The surface covered by the nanobody was a largely helical face of a transposon-transfer assisting protein from Lachnospiraceae, where aromatic and aliphatic side chains lay among acidic ones. All structures and binding effects described here were computed, and none was measured.

The target sequence was: MRVRFAEEEYFVMAVFEKDTRTGTMEEIRRVLPFISEDGEMLALVNSTLKKMEQLTDQEFSGMDLETYAQEPAEEA

The starting nanobody sequence was: QLQLVESGGGLVQAGGSLRLSCTASGSVSMMGWFRQGPGKEREFVAVIFGGTDFTYYVDSVKGRFTISRDNAKNTLYLQMNSLKSEDTAVYYCAALQPSDEHGFYWGKGTRVTVSS

Structure prediction before any mutation:
Amino acid sequence: MRVRFAEEEYFVMAVFEKDTRTGTMEEIRRVLPFISEDGEMLALVNSTLKKMEQLTDQEFSGMDLETYAQEPAEEA
Amino acid sequence: QLQLVESGGGLVQAGGSLRLSCTASGSVSMMGWFRQGPGKEREFVAVIFGGTDFTYYVDSVKGRFTISRDNAKNTLYLQMNSLKSEDTAVYYCAALQPSDEHGFYWGKGTRVTVSS
Repeated sequence: MRVRFAEEEYFVMAVFEKDTRTGTMEEIRRVLPFISEDGEMLALVNSTLKKMEQLTDQEFSGMDLETYAQEPAEEA
Repeated sequence: QLQLVESGGGLVQAGGSLRLSCTASGSVSMMGWFRQGPGKEREFVAVIFGGTDFTYYVDSVKGRFTISRDNAKNTLYLQMNSLKSEDTAVYYCAALQPSDEHGFYWGKGTRVTVSS
């Protein structure tokens, strides 16, 4: 996969995950009006969306977002 | 190093209520709850954003769970009402601070058991 996501971006995708790439992006976009005064969060969310635009639907469906939701085991 | 400490788990009958707490050792931009039920993978429950009171919930808990926070105490809450047996899980606090190098953090979890 040519697009590389930061750990924080994986977390954003895992929170809003739907069955499809475009469905997930739509859910993430709903956050934007509510974080407009948080520049760091806005930058993170916009970066996540921009990278998701570069994915194919198949690349998205092959991502293991559940692994990032379980990251405490890797940190410990 | 940000630390997250959950509390408030316990045994409750179906239809009952519990309130979970999570205290962060520093400021965070986003906090939320995930849960892992018996034999299941960890799943998203609810999230709240730091600069606003915007909240987002998984569909299965909408109308029953309320996420909130007290910024003065760096504490996240999850009020769980109308509990069902399928809500049985270990509940994990999670936090995101984008300015940190590794800005994603997990707590150790607090166990909630809902009996019929």

Residues are numbered sequentially along each chain, not by an antibody convention. At the outset, binder Met30, Phe34, Ala94, Leu96 and Phe104 gathered around target Phe11. Binder Phe49 lay against target Phe16, Val31, Ile35 and Met41, and binder Phe54 against target Val31 and Phe34. Each mutant was made from, and compared with, the working design, meaning the best sequence up to that point.

Were the binder to take on Phe104 to His, the prediction ran, binding would improve. The phenylalanine had rested on target Phe11, whereas the histidine lay against target Glu7 and hydrogen-bonded to it and to Glu8. Binder Trp106 meanwhile made contact with target Phe11. Trading a large nonpolar ring for a side chain that engaged the glutamates plausibly helped. This mutant became the working design.

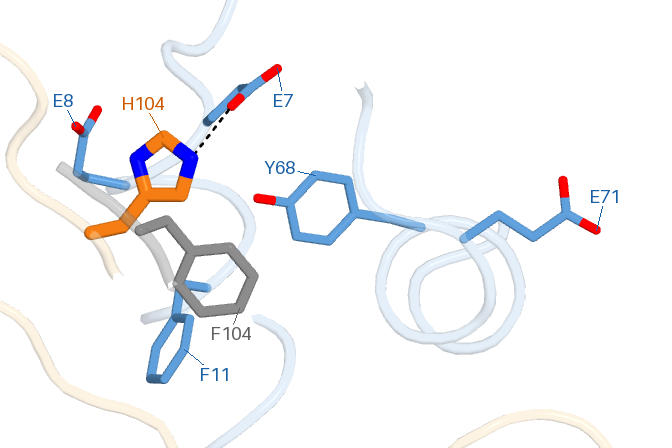
Phe104 to His, with the old side chain in gray, the new in orange, and target residues including Glu7, Glu8 and Phe11 in blue. Each close-up shows one of several predicted models, with close polar atoms joined by dashes; the description keeps to bonds found in a majority of the models.

In silico, combining Phe54 to Tyr, Gly103 to Ser and His104 to Val raised affinity, and all three were kept. Binder Tyr54 added target Phe16 to the ring's neighbors, and Ser103 hydrogen-bonded to target Glu8, which the glycine had only grazed. Binder Val104 gave up the histidine's hydrogen bonds but fitted against target Glu7, Glu8 and Phe11. Those bonds therefore seemed replaceable, although no single substitution could be credited.

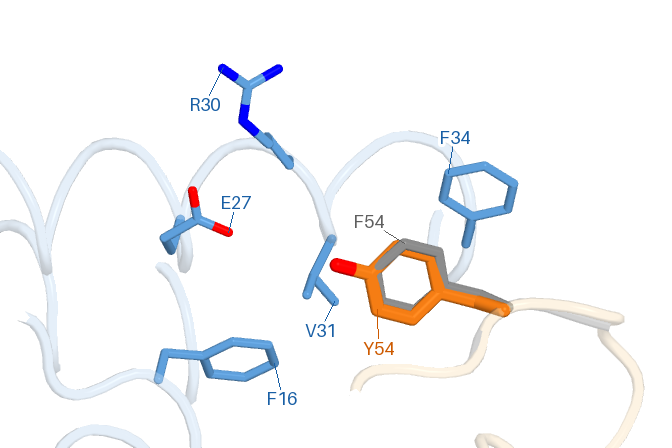
Phe54 to Tyr beside target Phe16, Val31 and Phe34.

The set of Ser29 to Asn, Thr52 to Ser, Tyr54 to Phe and Pro98 to Leu was a predicted winner and was carried forward. Binder Asn29 kept the serine's hydrogen bond to target Asp38, added one to Glu40 and touched Met41. Binder Leu98 retained the proline's contacts with target Glu40 and Met41 and extended to Glu8 and Leu44. Binder Ser52 hydrogen-bonded to the backbone of target Phe34, while the restored Phe54 let go of target Phe16. Greater reach at positions 29 and 98 was a possible explanation, though neither was isolated.

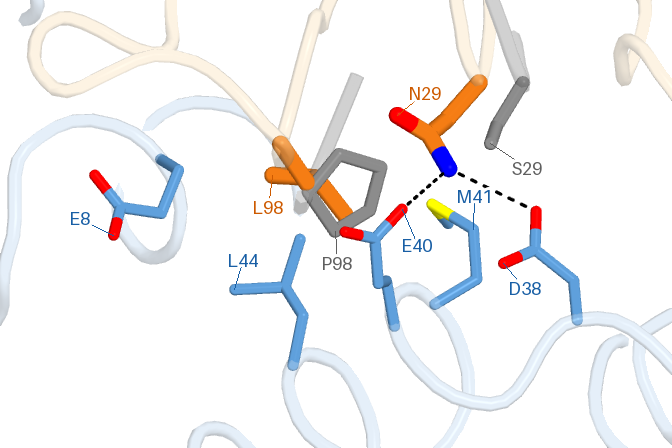
Pro98 to Leu and Ser29 to Asn among target Glu8, Asp38, Glu40, Met41 and Leu44.

With Met30 to Phe, the expected result was a loss of binding, and the working design stood. The ring kept the methionine's contact with target Phe11 and added Met41, but binder Leu96 came away from target Glu8. A rigid ring may have fitted this crowded spot less easily than a flexible chain.

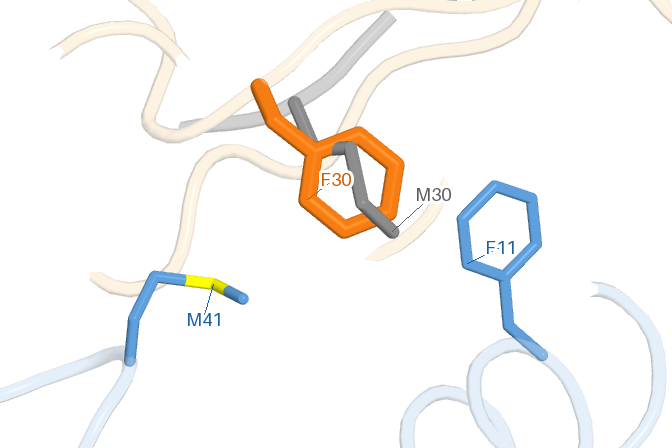
Met30 to Phe beside target Phe11 and Met41.

By computation, Met30 to Phe together with His102 to Phe and Ser103 to Lys lowered affinity sharply, and the mutant was set aside. Binder Phe30 touched target Phe11, Val15 and Met41, and binder Phe102 met target Glu8, but Lys103 found no lasting partner. Binder Asn29 lost its bond to target Glu40, and Leu98 withdrew from target Glu8 and Leu44. The added bulk perhaps displaced these neighbors.

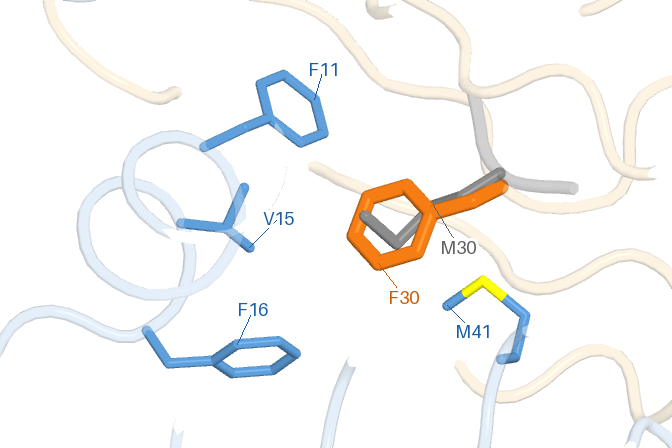
Met30 to Phe with target Phe11, Val15, Phe16 and Met41.

Gly51 to Lys could be called neutral for predicted binding and was not adopted. The glycine had no persistent contact, while the lysine leaned on target Asp38 without forming a salt bridge. Elsewhere, binder Val47 lost touch with target Val15. Merely placing a positive charge near an acid seemed to bring no net benefit.

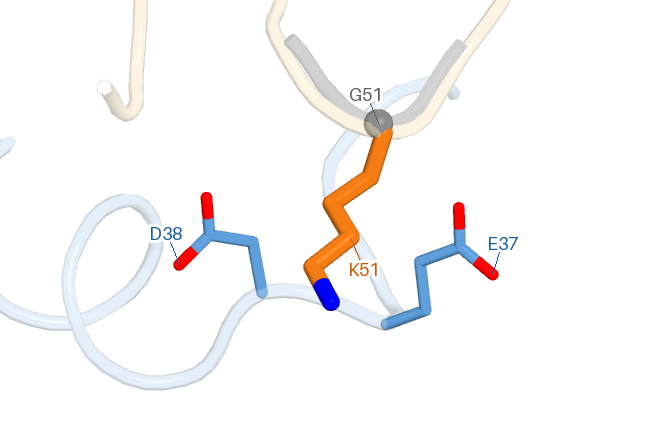
Gly51 to Lys near target Glu37 and Asp38.

Were Asn29 changed to Tyr, the calculation indicated, much binding would be lost, so the asparagine stayed. The tyrosine spread over target Asp38, Glu40 and Met41 and still hydrogen-bonded to Glu40, but no longer to Asp38. A compact amide can donate to neighboring carboxylates at once, an arrangement that the long phenol apparently could not reproduce.

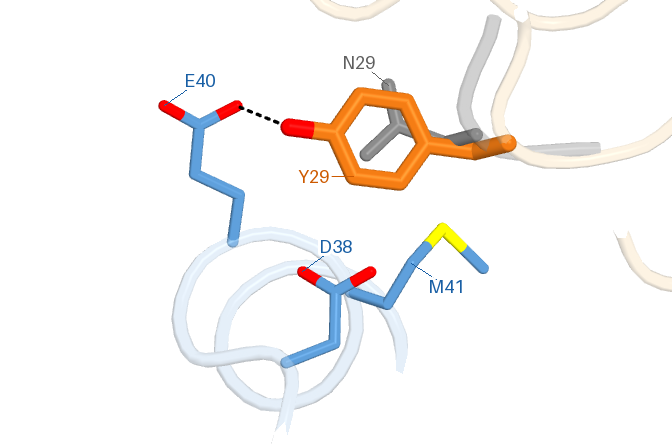
Asn29 to Tyr beside target Asp38, Glu40 and Met41.

In silico, Val47 to Leu, Phe49 to Val, Phe54 to Tyr and His102 to Asn together lowered affinity, and none was kept. Binder Val49 reached only target Ile35, abandoning Phe16, Val31 and Met41. Binder Leu47 shifted from target Val15 to Phe16, Tyr54 kept the same partners, and Asn102 hydrogen-bonded to target Glu8. Removing the large ring from a hydrophobic patch was a likely cause, but it was not tested alone.

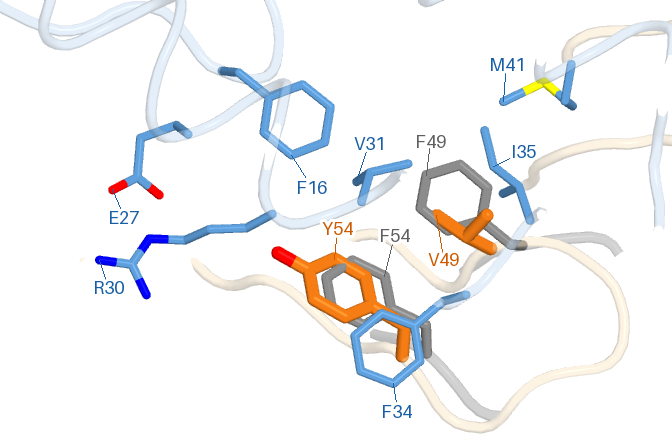
Phe49 to Val and Phe54 to Tyr with target Phe16, Val31, Phe34, Ile35 and Met41.

Phe54 to Ile was a loser in modelled binding, leaving the working design unchanged. The phenylalanine had spanned target Val31 and Phe34, whereas the isoleucine met only the latter. Hydrophobicity alone appeared insufficient here, perhaps because a flat ring covered the aromatic neighbor better than a branched chain did.

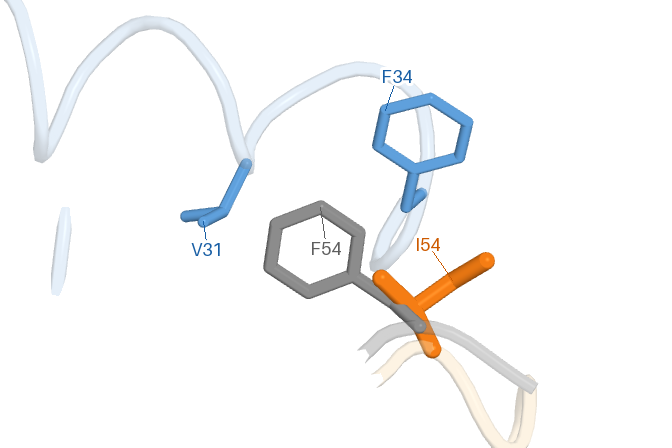
Phe54 to Ile beside target Val31 and Phe34.

For Leu96 to Phe, the predicted result was a large loss of binding, and leucine was retained. The ring kept the contacts with target Glu8 and Phe11 and added Met41 and Leu44. However, binder Leu98 lost target Glu8 and Leu44, and Asn29 lost its bond to target Asp38. The larger residue seemed to gain its contacts at the expense of those around it.

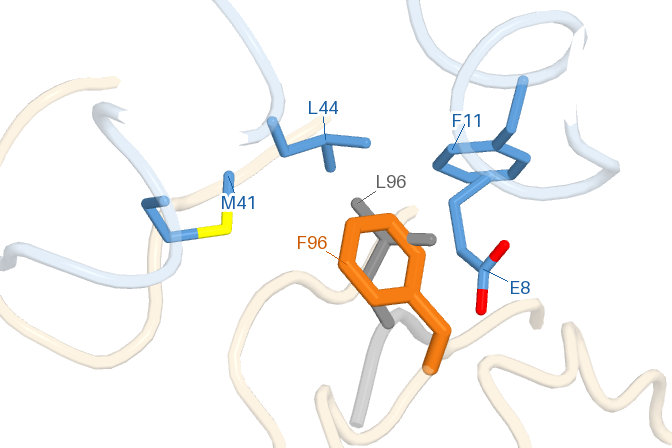
Leu96 to Phe among target Glu8, Phe11, Met41 and Leu44.

When Phe54 to Ala, Leu96 to Asp, Leu98 to Met and Val104 to His were combined, computed affinity fell steeply, and the mutant was discarded. It could not be placed reliably on the target, so its contacts were unknown. On chemical grounds, an aspartate where binder Leu96 had met target Glu8 and Phe11 would risk repulsion and charge burial, and alanine would leave target Val31 and Phe34 less covered.

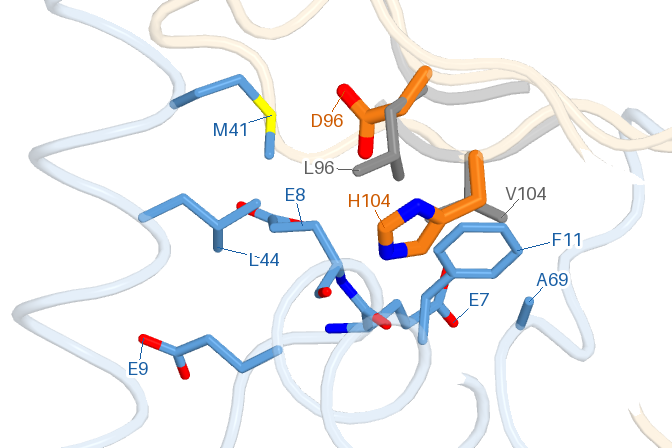
Val104 to His and Leu96 to Asp, laid onto the earlier design's pose, near target Glu7, Glu8 and Phe11.

Phe54 to Tyr, taken alone, counted as neutral for predicted binding and was not retained. Both rings lay against target Val31 and Phe34. Target Glu8 gained contact with binder His102 while losing binder Leu96 and Ser103. Set beside the isoleucine mutant, this suggested that the ring mattered and the hydroxyl was incidental.

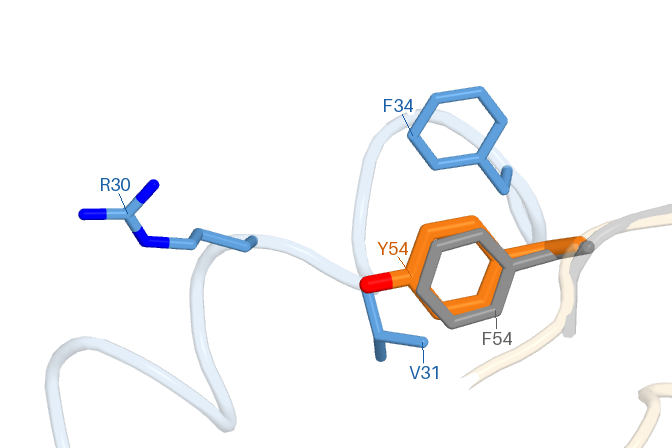
Phe54 to Tyr with target Arg30, Val31 and Phe34.

Were the binder to take on Gly51 to Lys, His102 to Arg and Ser103 to Gly, little change in binding would be expected, and the working design stood. Binder Arg102 formed a salt bridge with target Glu8, where the histidine had merely brushed Glu7. Binder Lys51 met target Asp38, while Gly103 gave up most of the serine's contact with target Glu8. Gains and losses may have cancelled, or each may have been small.

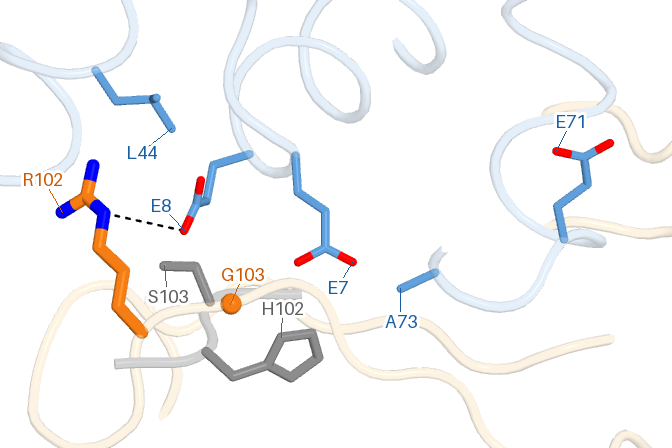
His102 to Arg and Ser103 to Gly near target Glu7, Glu8 and Leu44.

In the calculations, Phe54 to Tyr, Tyr56 to Trp, Leu98 to Tyr and Ser103 to Arg jointly lowered affinity by a wide margin and were dropped. Binder Trp56 touched target Phe16 and Glu27 but lacked the tyrosine's hydrogen bond to Glu27 and its contact with Val15. Binder Tyr98 missed target Glu8 and Leu44, Arg103 had no settled partner, and Tyr54 kept its neighbors. Binder Asn29 also lost its hold on target Asp38, Glu40 and Met41, suggesting a disturbance beyond the substituted sites.

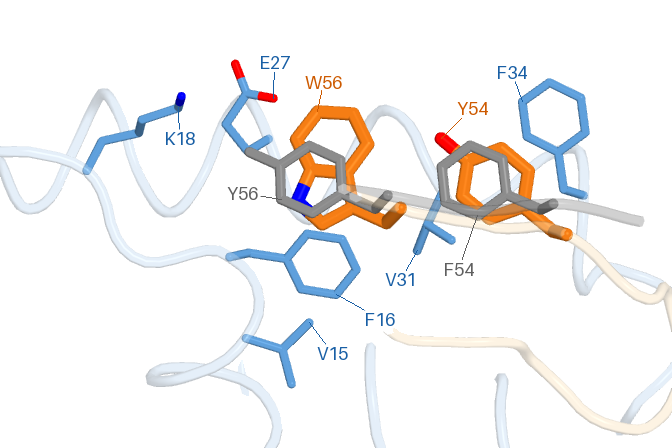
Tyr56 to Trp and Phe54 to Tyr with target Val15, Phe16, Glu27, Val31 and Phe34.

The mutant bearing Phe54 to Ile, Leu96 to Val and His102 to Thr was a heavy loser by prediction and went no further. Binder Ile54 again fell short of target Val31, Val96 kept target Phe11 but lost Glu8, and Thr102 made no stable contact. Isoleucine alone had cost less, so the other substitutions probably added to the damage.

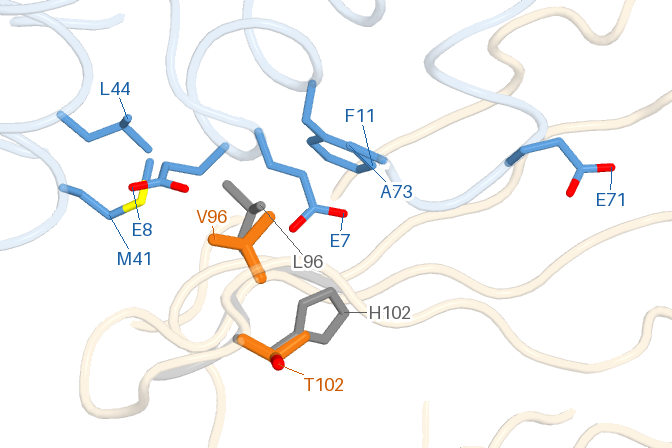
Leu96 to Val and His102 to Thr near target Glu7, Glu8 and Phe11.

With Ser103 to Arg alone, the modelled result was essentially unchanged binding, and serine remained. The arginine preserved contact with target Glu8 and added a salt bridge to it, while binder Leu96 lost that glutamate and Phe54 lost target Val31. Ion pairs often barely repay the cost of shedding water, which may have applied here.

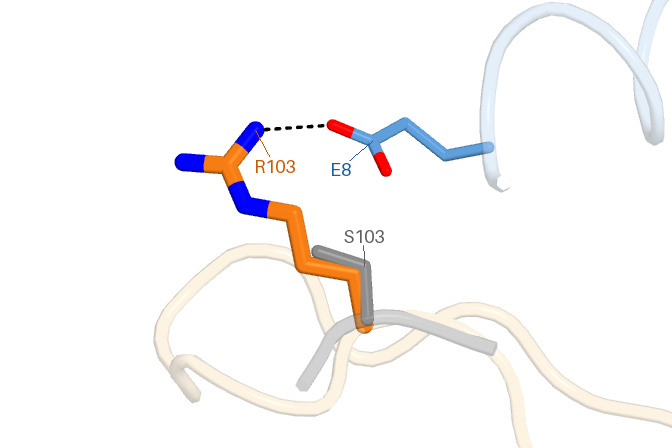
Ser103 to Arg beside target Glu8.

In silico, Phe49 to Met, Tyr56 to Arg, Leu98 to Tyr and Val104 to Ile together lowered affinity greatly, and the mutant was rejected. Binder Arg56 formed a salt bridge with target Glu27 but approached the like charge of target Lys18. Binder Met49 lost target Ile35, Tyr98 exchanged target Glu8 and Leu44 for Asp38, and Ile104 lost target Glu7. Binder Leu96 also parted from target Glu8 and Phe11. The eroded packing presumably outweighed the new contacts, although the blame could not be apportioned.

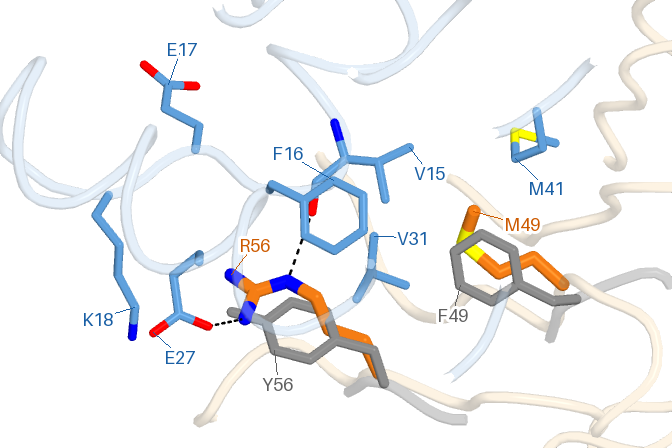
Tyr56 to Arg and Phe49 to Met with target Phe16, Lys18, Glu27, Val31 and Met41.

The best design overall was the third mutant, which differed from the start by Ser29 to Asn, Thr52 to Ser, Pro98 to Leu, Gly103 to Ser and Phe104 to Val. It was predicted to bind far better than the starting nanobody, with moderate confidence in the modelled interface.

Its sequence was: QLQLVESGGGLVQAGGSLRLSCTASGSVNMMGWFRQGPGKEREFVAVIFGGSDFTYYVDSVKGRFTISRDNAKNTLYLQMNSLKSEDTAVYYCAALQLSDEHSVYWGKGTRVTVSS

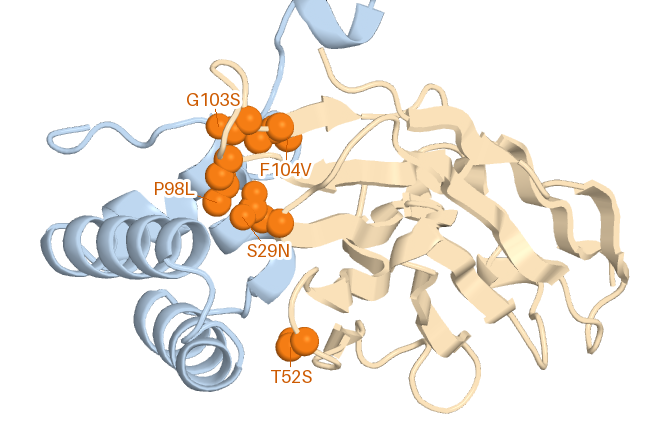
The whole final complex, with the target in pale blue, the binder in pale orange and side chains differing from the start as orange spheres.

Taken together, the predictions favored a closely fitted hydrophobic center. Around target Phe11, binder Met30 and Leu96 were each preferred to phenylalanine, while Leu98 and Val104, both introduced in combinations, extended the aliphatic cover toward target Leu44 and Glu7. Binder position 54 called for an aromatic ring, Phe or Tyr, against target Val31 and Phe34. Binder Phe49 and Tyr56, beside target Phe16, also appeared worth preserving, though they were replaced only alongside other residues.

Among the target's acids, the predictions favored compact hydrogen bonding, notably from binder Asn29 to target Asp38 and Glu40. Positive charges at binder positions 51, 102 and 103 brought no predicted gain, even where salt bridges formed. The substitutions to avoid were bulky rings at binder positions 29, 30 and 96, probably also at 98, and the loss of the ring at 54 and probably at 49.